# Binding a charged, partly hydrophobic face of archease

The site on Heimdallarchaeum archease posed a mixed chemical problem. One helix exposed phenylalanine and valine side chains among glutamates, an aspartate and lysines, so a binder had to cover a greasy patch while accommodating charged groups that are costly to strip of water. The starting point was a helical minibinder of 91 residues.

Target sequence: MGNYRLLENETTGDFAFEAYGSSLEELFKYAGLATMSAMVDLSQLQGKQEYSFEIESPNLNMLFYEFLSELIFVKDVKMVFFTDFEIQIRENSGYKLHCKAKTTPIDNLKQDHFTDVKAATMHHLIVEKQGEQWYCKAILDL

Starting binder: GELSEEEIKEELVEIGRAFVRDRGKGREAAKKFVKKLRQSKIYRSKKFNEEIRELIFLLYRYFQKNRSGSEDENEKAIEEVASQLDNILKR

In silico complex, binder last:
């Protein structure tokens, strides 16, 4: 049941998506894939290197915002795209996230031009449980 | 528009200090410097650019992990990373 959907809109300055998962980990995985898909054809990513990170946050919305912000920052500084997310989230006086993902250097791709995601925004950003599944929405600044 | 060794060192220190104050401000400062570095004619070597970006990333990871360091500890960490530039430039 986990997946993501890009939200079609007339605004040229941002890119919105929704995602669903049966767990928070699955939800964040699809949100990460949605974020990369705004910039690159995911089928081109072979994931030959690895990157790991940890995030602590007092609540899910901030955890989600910091997760997306990490991916975007690492993309900008290390010039890579992410795939194959392995995520663990624990709740203990807040939230702790550990992520291990594969990376592909941007320079190794055939695509000459990428839509650039500048930042995740807090505008309309949400993570919530809907029935037996998790839902999120984010708007990315292009 | 060419970046001197001293200018690169100053930028690394400023990025480190930005990470200390606000992680988002630090990310913004680092992103701006990486863009500037890629546009520099003298430092367009992919290897050199990559090594400088690794120094930026060391600052990022350090302050991600050490959120409550004293001012002295933070400045020492920044200086230590910035001094690694000397090793890169000797090559």
């Amino acid at each position: 049941m986990g997946n993501y959907r890009l939200l079609e809109n007339e605004t040229t300055g941002d890119f919105a998506f929704e995602a669903y998962g049966s767990s928070l980990e699955e939800l964040f995985k699809y949100a990460g894939l949605a974020t990369m898909s705004a910039m690159v054809d995911l089928s081109q990513l072979q994931g030959k290197q690895e990157y790991s990170f940890e995030i602590e946050s007092p609540n899910l919305n901030m955890l989600f915002y910091e997760f997306l912000s990490e991916l975007i920052f690492v993309k900008d500084v290390k010039m890579v795209f992410f795939t194959d997310f392995e995520i663990q989230i624990r709740e203990n006086s807040g939230y702790k996230l550990h992520c291990k993902a594969k990376t592909t250097p941007i320079d190794n791709l055939k695509q000459d031009h990428f839509t650039d995601v500048k930042a995740a925004t807090m505008h309309h950003l949400i993570v919530e449980k809907q029935g037996e599944q998790w839902y999120c929405k984010a708007i990315l600044d292009l | 528009g060419e970046l001197s060794e001293e200018e690169i060192k100053e930028e690394l220190v400023e990025i480190g200090r930005a990470f200390v104050r606000d992680r988002g401000k630090g990310r913004e400062a680092a992103k701006k410097f990486v863009k500037k570095l890629r546009q520099s004619k003298i430092y367009r070597s992919k290897k050199f650019n990559e090594e400088i970006r690794e120094l930026i990333f060391l600052l990022y990871r350090y302050f991600q992990k050490n959120r409550s360091g004293s001012e002295d500890e933070n400045e020492k960490a920044i200086e230590e990373v910035a001094s690694q530039l000397d090793n890169i430039l000797k090559r």

All structures were computed, and every verdict on binding came from a prediction of interface quality, not a measurement. A script made each design by swapping residues in the best binder so far, called the reference, and swaps were carried forward only after a predicted gain.

## Around the target's Val77 and Lys78

The first design combined p.Arg38Phe, p.Arg53His and p.Arg67Tyr, and gave a large predicted loss. Arg53, on binder helix 3, had hydrogen-bonded to the backbone of target Val77 and rested against Val77 and Met79. The shorter histidine kept only the Val77 packing. Phe38 lost the arginine's contact with target Met79, and Tyr67 lost a glancing one with target Glu56. Binder Arg27 and Arg61 also lost polar contacts, so the damage was spread out.

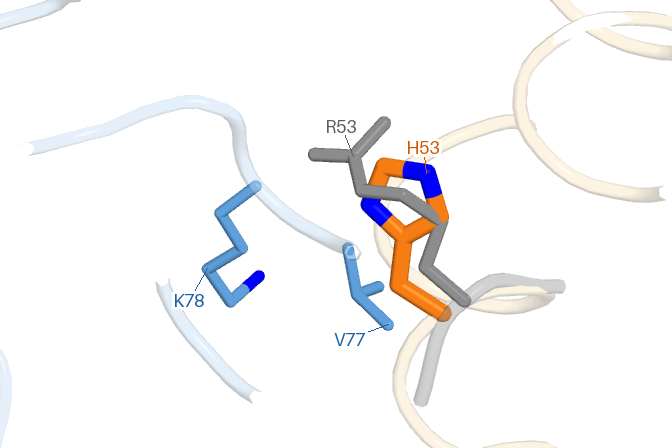
The p.Arg53His swap near target Val77 and Lys78, with the old binder laid onto the new pose (old side chain gray, new orange, target blue). Here and below, any dashes link polar atoms that lie close in one sampled model; a bond that most other predictions lack is treated as absent in the text.

Pairing p.Glu54Met with p.Tyr60Pro also brought a large predicted loss. Binder Glu54 had formed a salt bridge with target Lys78, while Tyr60 had hydrogen-bonded to target Glu70 and leaned on Phe73. The variant could not be placed reliably on the target. Proline lacks a backbone amide hydrogen and may have distorted helix 3, although its effect was not isolated.

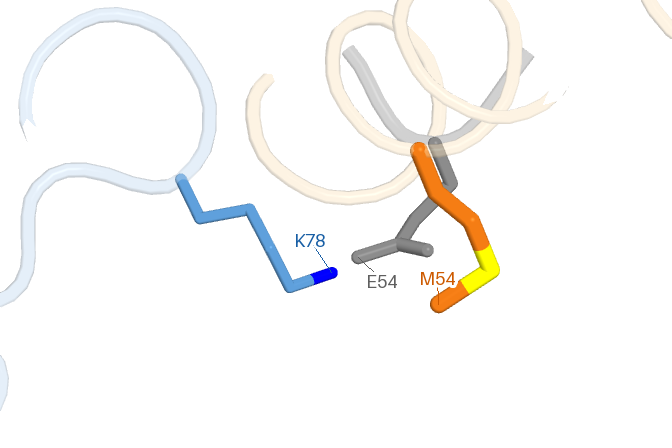
The p.Glu54Met swap beside target Lys78, with the variant laid onto the earlier design's pose.

With p.Lys31Met, p.Arg38Gln and p.Arg53Lys, the result was a predicted loss. On binder helix 2, Lys31 had paired with target Asp76 and hydrogen-bonded to the Lys118 backbone. Methionine lay against Phe73 and Asp76 but could supply neither polar interaction. Gln38 only grazed target Met79, and binder Val34 came away from Val77. Lys53, like histidine, missed the Val77 backbone bond, suggesting that positive charge alone could not replace arginine there.

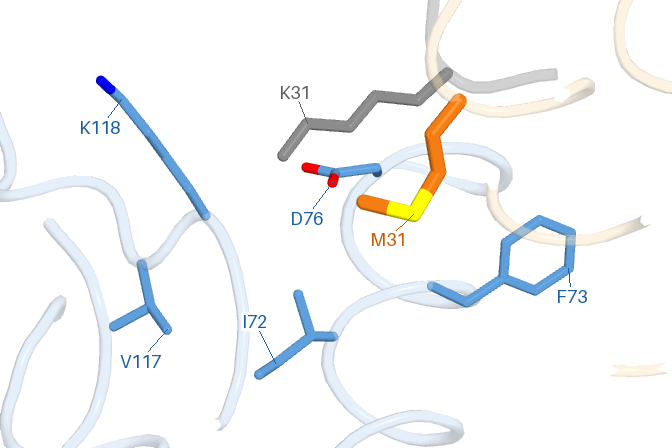
The p.Lys31Met swap among target Phe73, Asp76 and Lys118.

## The rim near Glu66 and Asp107

The swaps p.Arg23Asn and p.Lys46Arg left predicted binding essentially unchanged. Binder Arg23 had only brushed target Glu66, as Lys46 had target Asp107, and neither replacement found a lasting partner. There was apparently little to lose at these positions in the starting binder, which remained the reference.

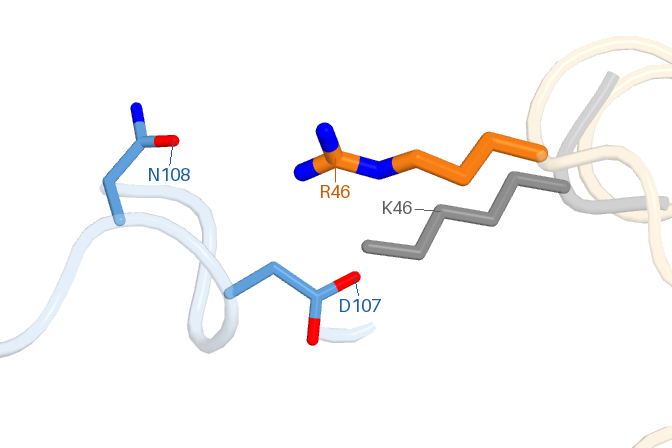
The p.Lys46Arg swap near target Asp107 and Asn108.

## The hydrophobic centre

A design carrying p.Phe57Asn and p.Tyr60Trp showed a predicted loss. Phe57, on binder helix 3, had nestled among target Tyr51, Val74 and Lys78. Asparagine exchanged that packing for a hydrogen bond to Tyr51, and binder Arg61 lost its bond to the target Ser52 backbone. Because Trp60 preserved the tyrosine's contacts with Glu70 and Phe73, reduced nonpolar burial at position 57 seemed the likelier cause.

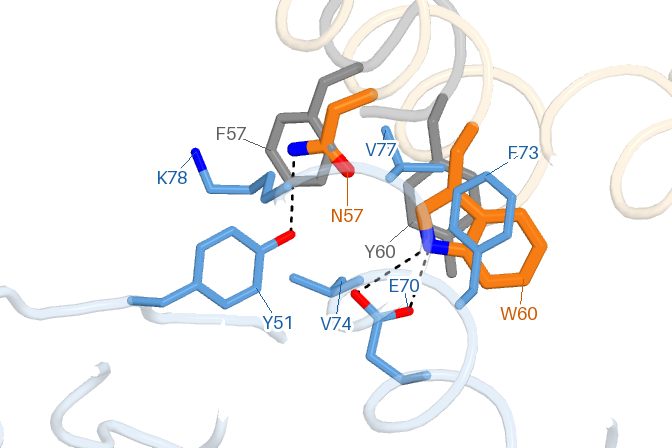
The p.Phe57Asn and p.Tyr60Trp swaps against target Tyr51, Glu70, Phe73, Val74 and Lys78.

Combining p.Val34Asn and p.Phe57Trp produced a large predicted loss. Tryptophan kept the phenylalanine's partners and added target Val77, while Asn34 traded the valine's packing on Val77 for a bond to the target Asp76 backbone. Binder Arg61 again let go of Ser52. A polar amide may have suited this greasy spot poorly, or the indole may have been too bulky.

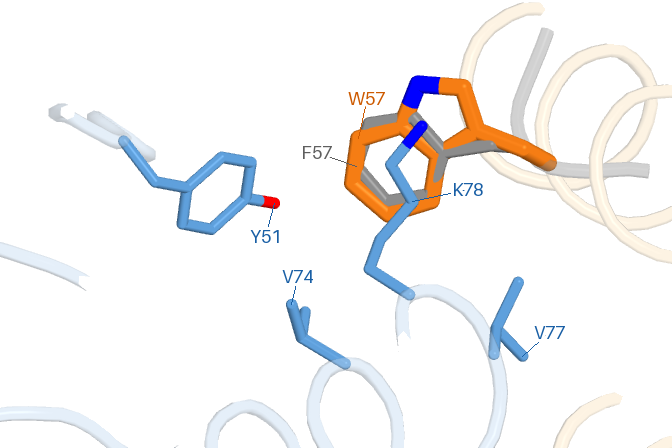
The p.Phe57Trp swap among target Tyr51, Val74, Val77 and Lys78.

## The acidic flanks, from Asp116 to Glu66

The pair p.Lys31Arg and p.Arg38Met delivered a large predicted gain and entered the reference. Arg31 gave up the lysine's backbone bond but formed salt bridges with target Asp76 and Asp116 and lay against Lys118, despite the nearby positive charge of target Lys75. Binder Lys35 also paired with Asp116. Met38 made no persistent contact, so the old packing on target Met79 appeared dispensable. The broad guanidinium group spanning neighbouring carboxylates was a plausible explanation, though neither swap was tried alone.

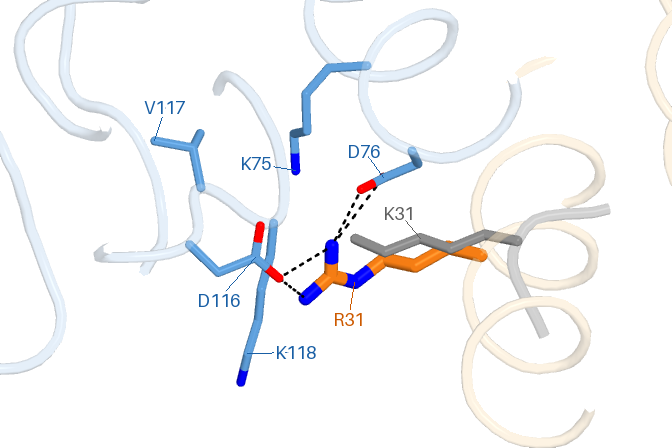
The p.Lys31Arg swap with target Lys75, Asp76, Asp116 and Lys118.

Against this new reference, p.Arg27Gln with p.Arg61Glu gave a predicted loss. Gln27 still touched target Phe73 and hydrogen-bonded to Glu70, but the arginine's salt bridge to Glu66 was gone. Binder Arg61 had engaged target Tyr51, the Ser52 backbone and Glu70. Glutamate held none of them and was probably repelled by Glu70. Binder Arg23 switched from Glu66 to Glu70, and Lys46 paired with target Asp107, without making up the difference.

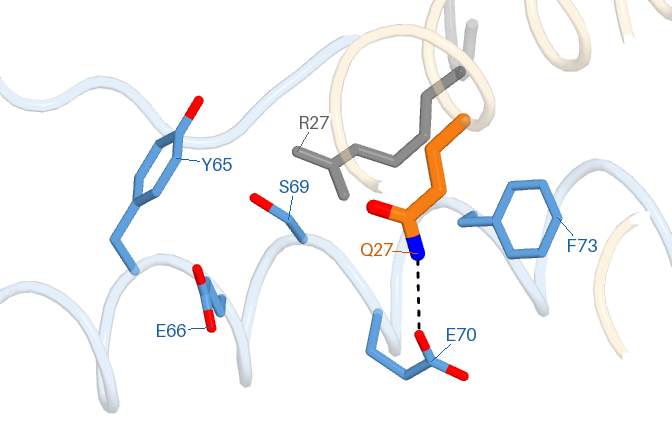
The p.Arg27Gln swap beside target Glu66, Glu70 and Phe73.

Introducing p.Arg27Ser and p.Arg31Asn led to a large predicted loss. No trustworthy bound arrangement emerged, so new contacts could not be read. The arginines had tied helix 2 to target Glu66, Asp76 and Asp116, and short neutral side chains presumably lacked both the reach and the charge to do so.

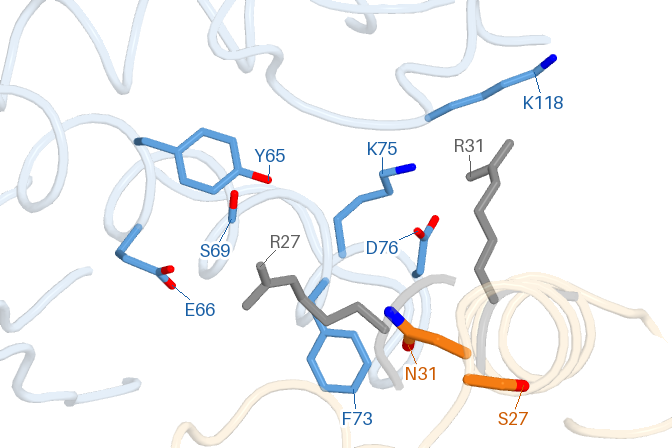
The p.Arg27Ser and p.Arg31Asn swaps near target Glu66, Phe73 and Asp76, with the variant laid onto the earlier design's pose.

For p.Phe19Leu with p.Arg27Glu, the predicted loss was again large. Phe19 had reached from binder helix 1 to target Phe73, which leucine did not. Glu27 stayed against Phe73 but replaced a salt-bridge partner of target Glu66 with another acid, probably a poor match for this negative surface. The link between binder Lys35 and target Asp116 also disappeared.

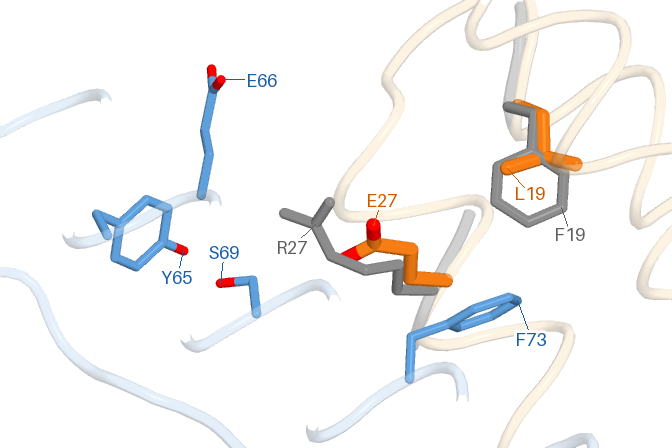
The p.Phe19Leu and p.Arg27Glu swaps with target Tyr65, Glu66, Ser69 and Phe73.

The design with p.Arg31Gln and p.Tyr60Phe registered a predicted loss. Gln31 hydrogen-bonded to target Asp76 but could not form salt bridges, and binder Lys35 also parted from Asp116. Phe60 kept the ring's packing on target Glu70 and Phe73 but had no hydroxyl for the Glu70 hydrogen bond. Neighbouring Arg61 lost its hold on target Tyr51 and Glu70. Either swap could have contributed.

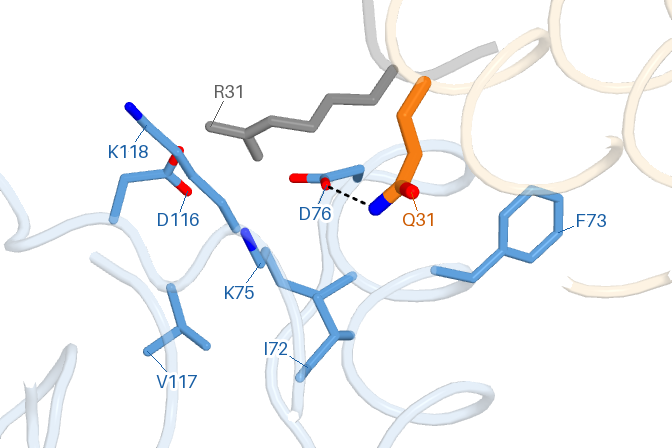
The p.Arg31Gln swap among target Phe73, Asp76, Asp116 and Lys118.

Together, p.Lys9Arg and p.Gly24Asp yielded a predicted gain, and both were carried forward. Position 9, on binder helix 1, had no stable target contact before or after. On helix 2, Asp24 packed against and hydrogen-bonded to target Tyr65, where glycine had offered nothing. This added contact may have helped, although it brought a negative charge near target Glu66, and binder Arg61 lost its Ser52 backbone bond. Replacing a flexible glycine could also have steadied the helix.

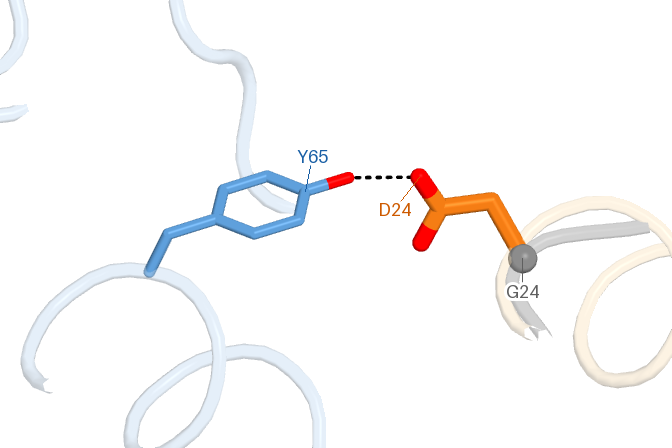
The p.Gly24Asp swap beside target Tyr65.

Next, p.Arg31Leu and p.Arg61Val caused a large predicted loss. Leu31 sat against target Phe73 and Asp76 without the salt bridges, and binder Lys35 again left Asp116. Val61 reached neither target Tyr51 nor Glu70. As with methionine at position 31, nonpolar contact seemed a poor substitute for charge pairing.

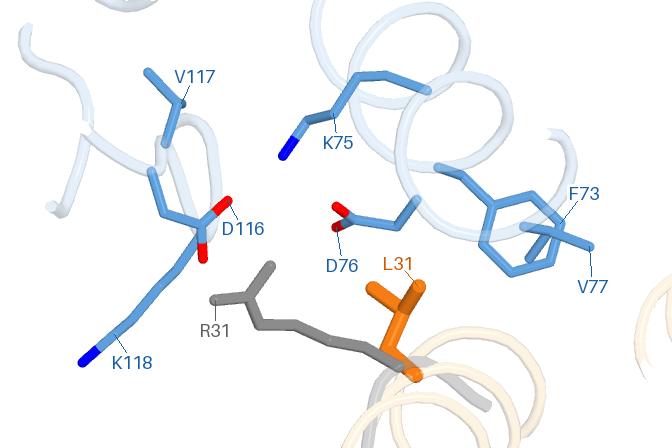
The p.Arg31Leu swap near target Phe73, Asp76 and Asp116.

The aromatic swaps p.Arg23Tyr, p.Lys46Tyr and p.Arg61Phe likewise ended in a large predicted loss. In this reference, the original residues had formed salt bridges with target Glu66, Asp107 and Glu70, respectively. Tyr46 merely skimmed Asp107, and the other rings found no regular partner. The result fitted a preference for cations opposite these acids, without showing which bridge mattered most.

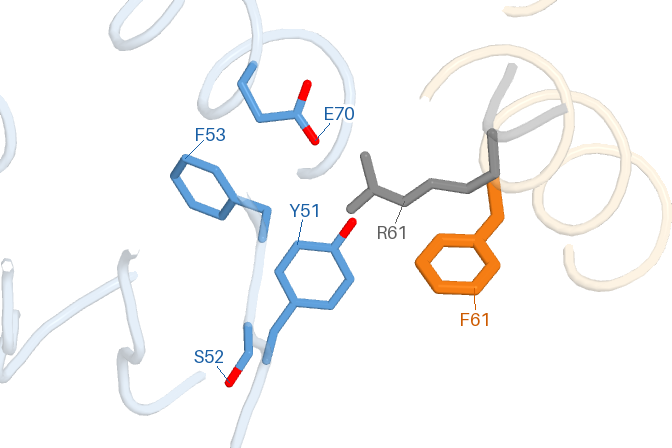
The p.Arg61Phe swap with target Tyr51, Ser52, Phe53 and Glu70.

## Along the target helix, from Lys78 to Tyr65

Making p.Arg27Leu alongside p.Phe57Glu resulted in a large predicted loss. Leu27 retained target Phe73 but lost Glu66 and Ser69, while binder Phe19 and Arg23 came away from Phe73 and Glu66, respectively. Glu57 hydrogen-bonded to target Tyr51 and paired with Lys78 in place of the phenylalanine's packing. Those polar contacts may not have repaid the cost of drawing a carboxylate out of water.

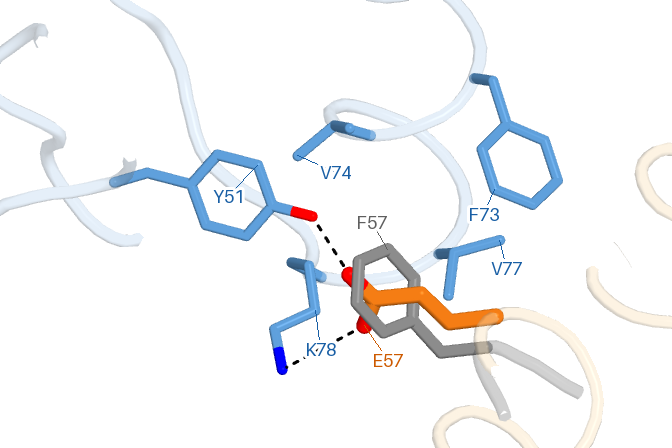
The p.Phe57Glu swap among target Tyr51, Val77 and Lys78.

The combination of p.Glu5Asn, p.Phe57Met and p.Ser70Thr gave a predicted gain and became the reference. Binder positions 5, in helix 1, and 70, in a loop, had no sustained target contact in either form. Met57 kept target Val77 and Lys78 and exchanged Tyr51 for Phe73, while binder Val34 settled against Val77. A flexible nonpolar chain may have fitted this patch better than a rigid ring, though indirect effects of the other swaps remained possible.

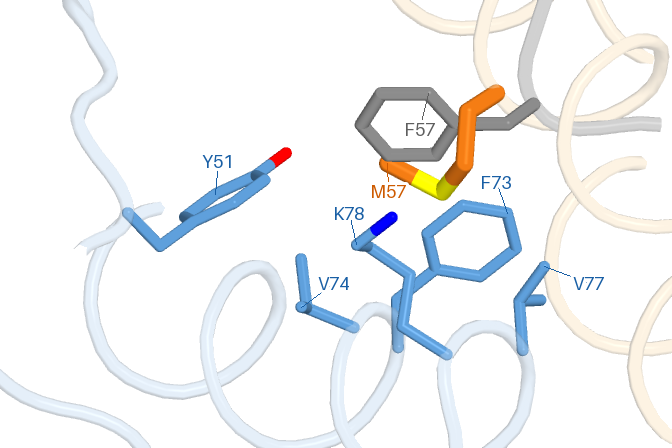
The p.Phe57Met swap with target Tyr51, Phe73, Val77 and Lys78.

With p.Glu7Ser and p.Asp24Ser, predicted binding held about level, and neither swap was kept. Binder position 7, on helix 1, made no steady contact either way. Ser24 lost the hydrogen bond to target Tyr65 and scarcely touched it, but also removed the like charge beside Glu66. These effects may have cancelled, or the Tyr65 contact may have mattered less than simply replacing glycine.

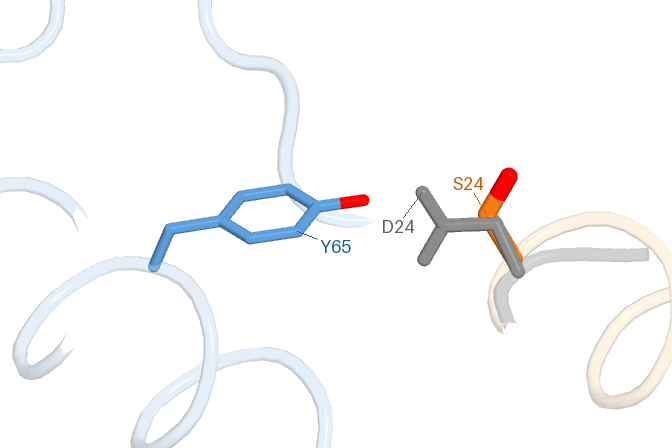
The p.Asp24Ser swap beside target Tyr65.

## The whole interface

The best design overall carried p.Glu5Asn, p.Lys9Arg, p.Gly24Asp, p.Lys31Arg, p.Arg38Met, p.Phe57Met and p.Ser70Thr. It showed a large predicted gain over the start, and its interface was modelled with confidence.

Final binder: GELSNEEIREELVEIGRAFVRDRDKGREAARKFVKKLMQSKIYRSKKFNEEIRELIMLLYRYFQKNRSGTEDENEKAIEEVASQLDNILKR

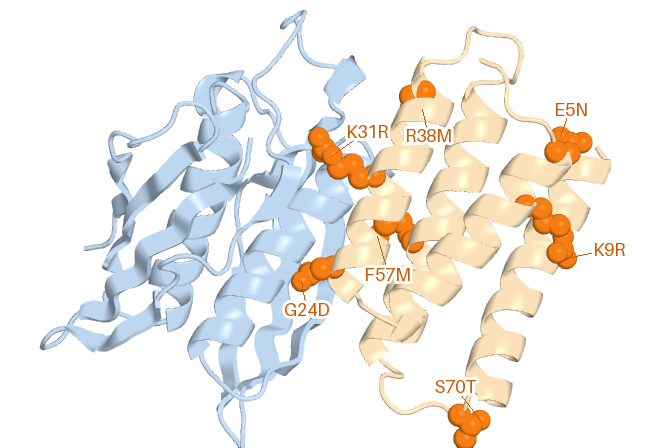
The final complex, with the target pale blue, the binder pale orange and side chains that differ from the start as orange spheres.

The predictions favored a nonpolar centre flanked by long, positively charged side chains. Binder Phe19, Ala30, Val34, Ile56, Met57 and Tyr60 covered target Phe73 and Val77. At position 57, methionine accompanied a predicted gain, whereas asparagine, glutamate and tryptophan accompanied losses. Around this centre, the preferred designs had arginine at 31 for target Asp76 and Asp116, supported by Lys35, at 27 for Glu66, and at 61 for Glu70 and Tyr51. They also kept the hydrogen bonds from binder Arg53 to the target Val77 backbone and from Tyr60 to target Glu70. Position 24 accepted aspartate or serine, and position 38 needed no target contact.

Because swaps always came in groups, these preferences were inferred from patterns across designs. The predictions argued against neutral or acidic replacements at binder positions 27, 31 and 61, polar side chains at 34 and 57, shorter residues at 53, and proline within helix 3.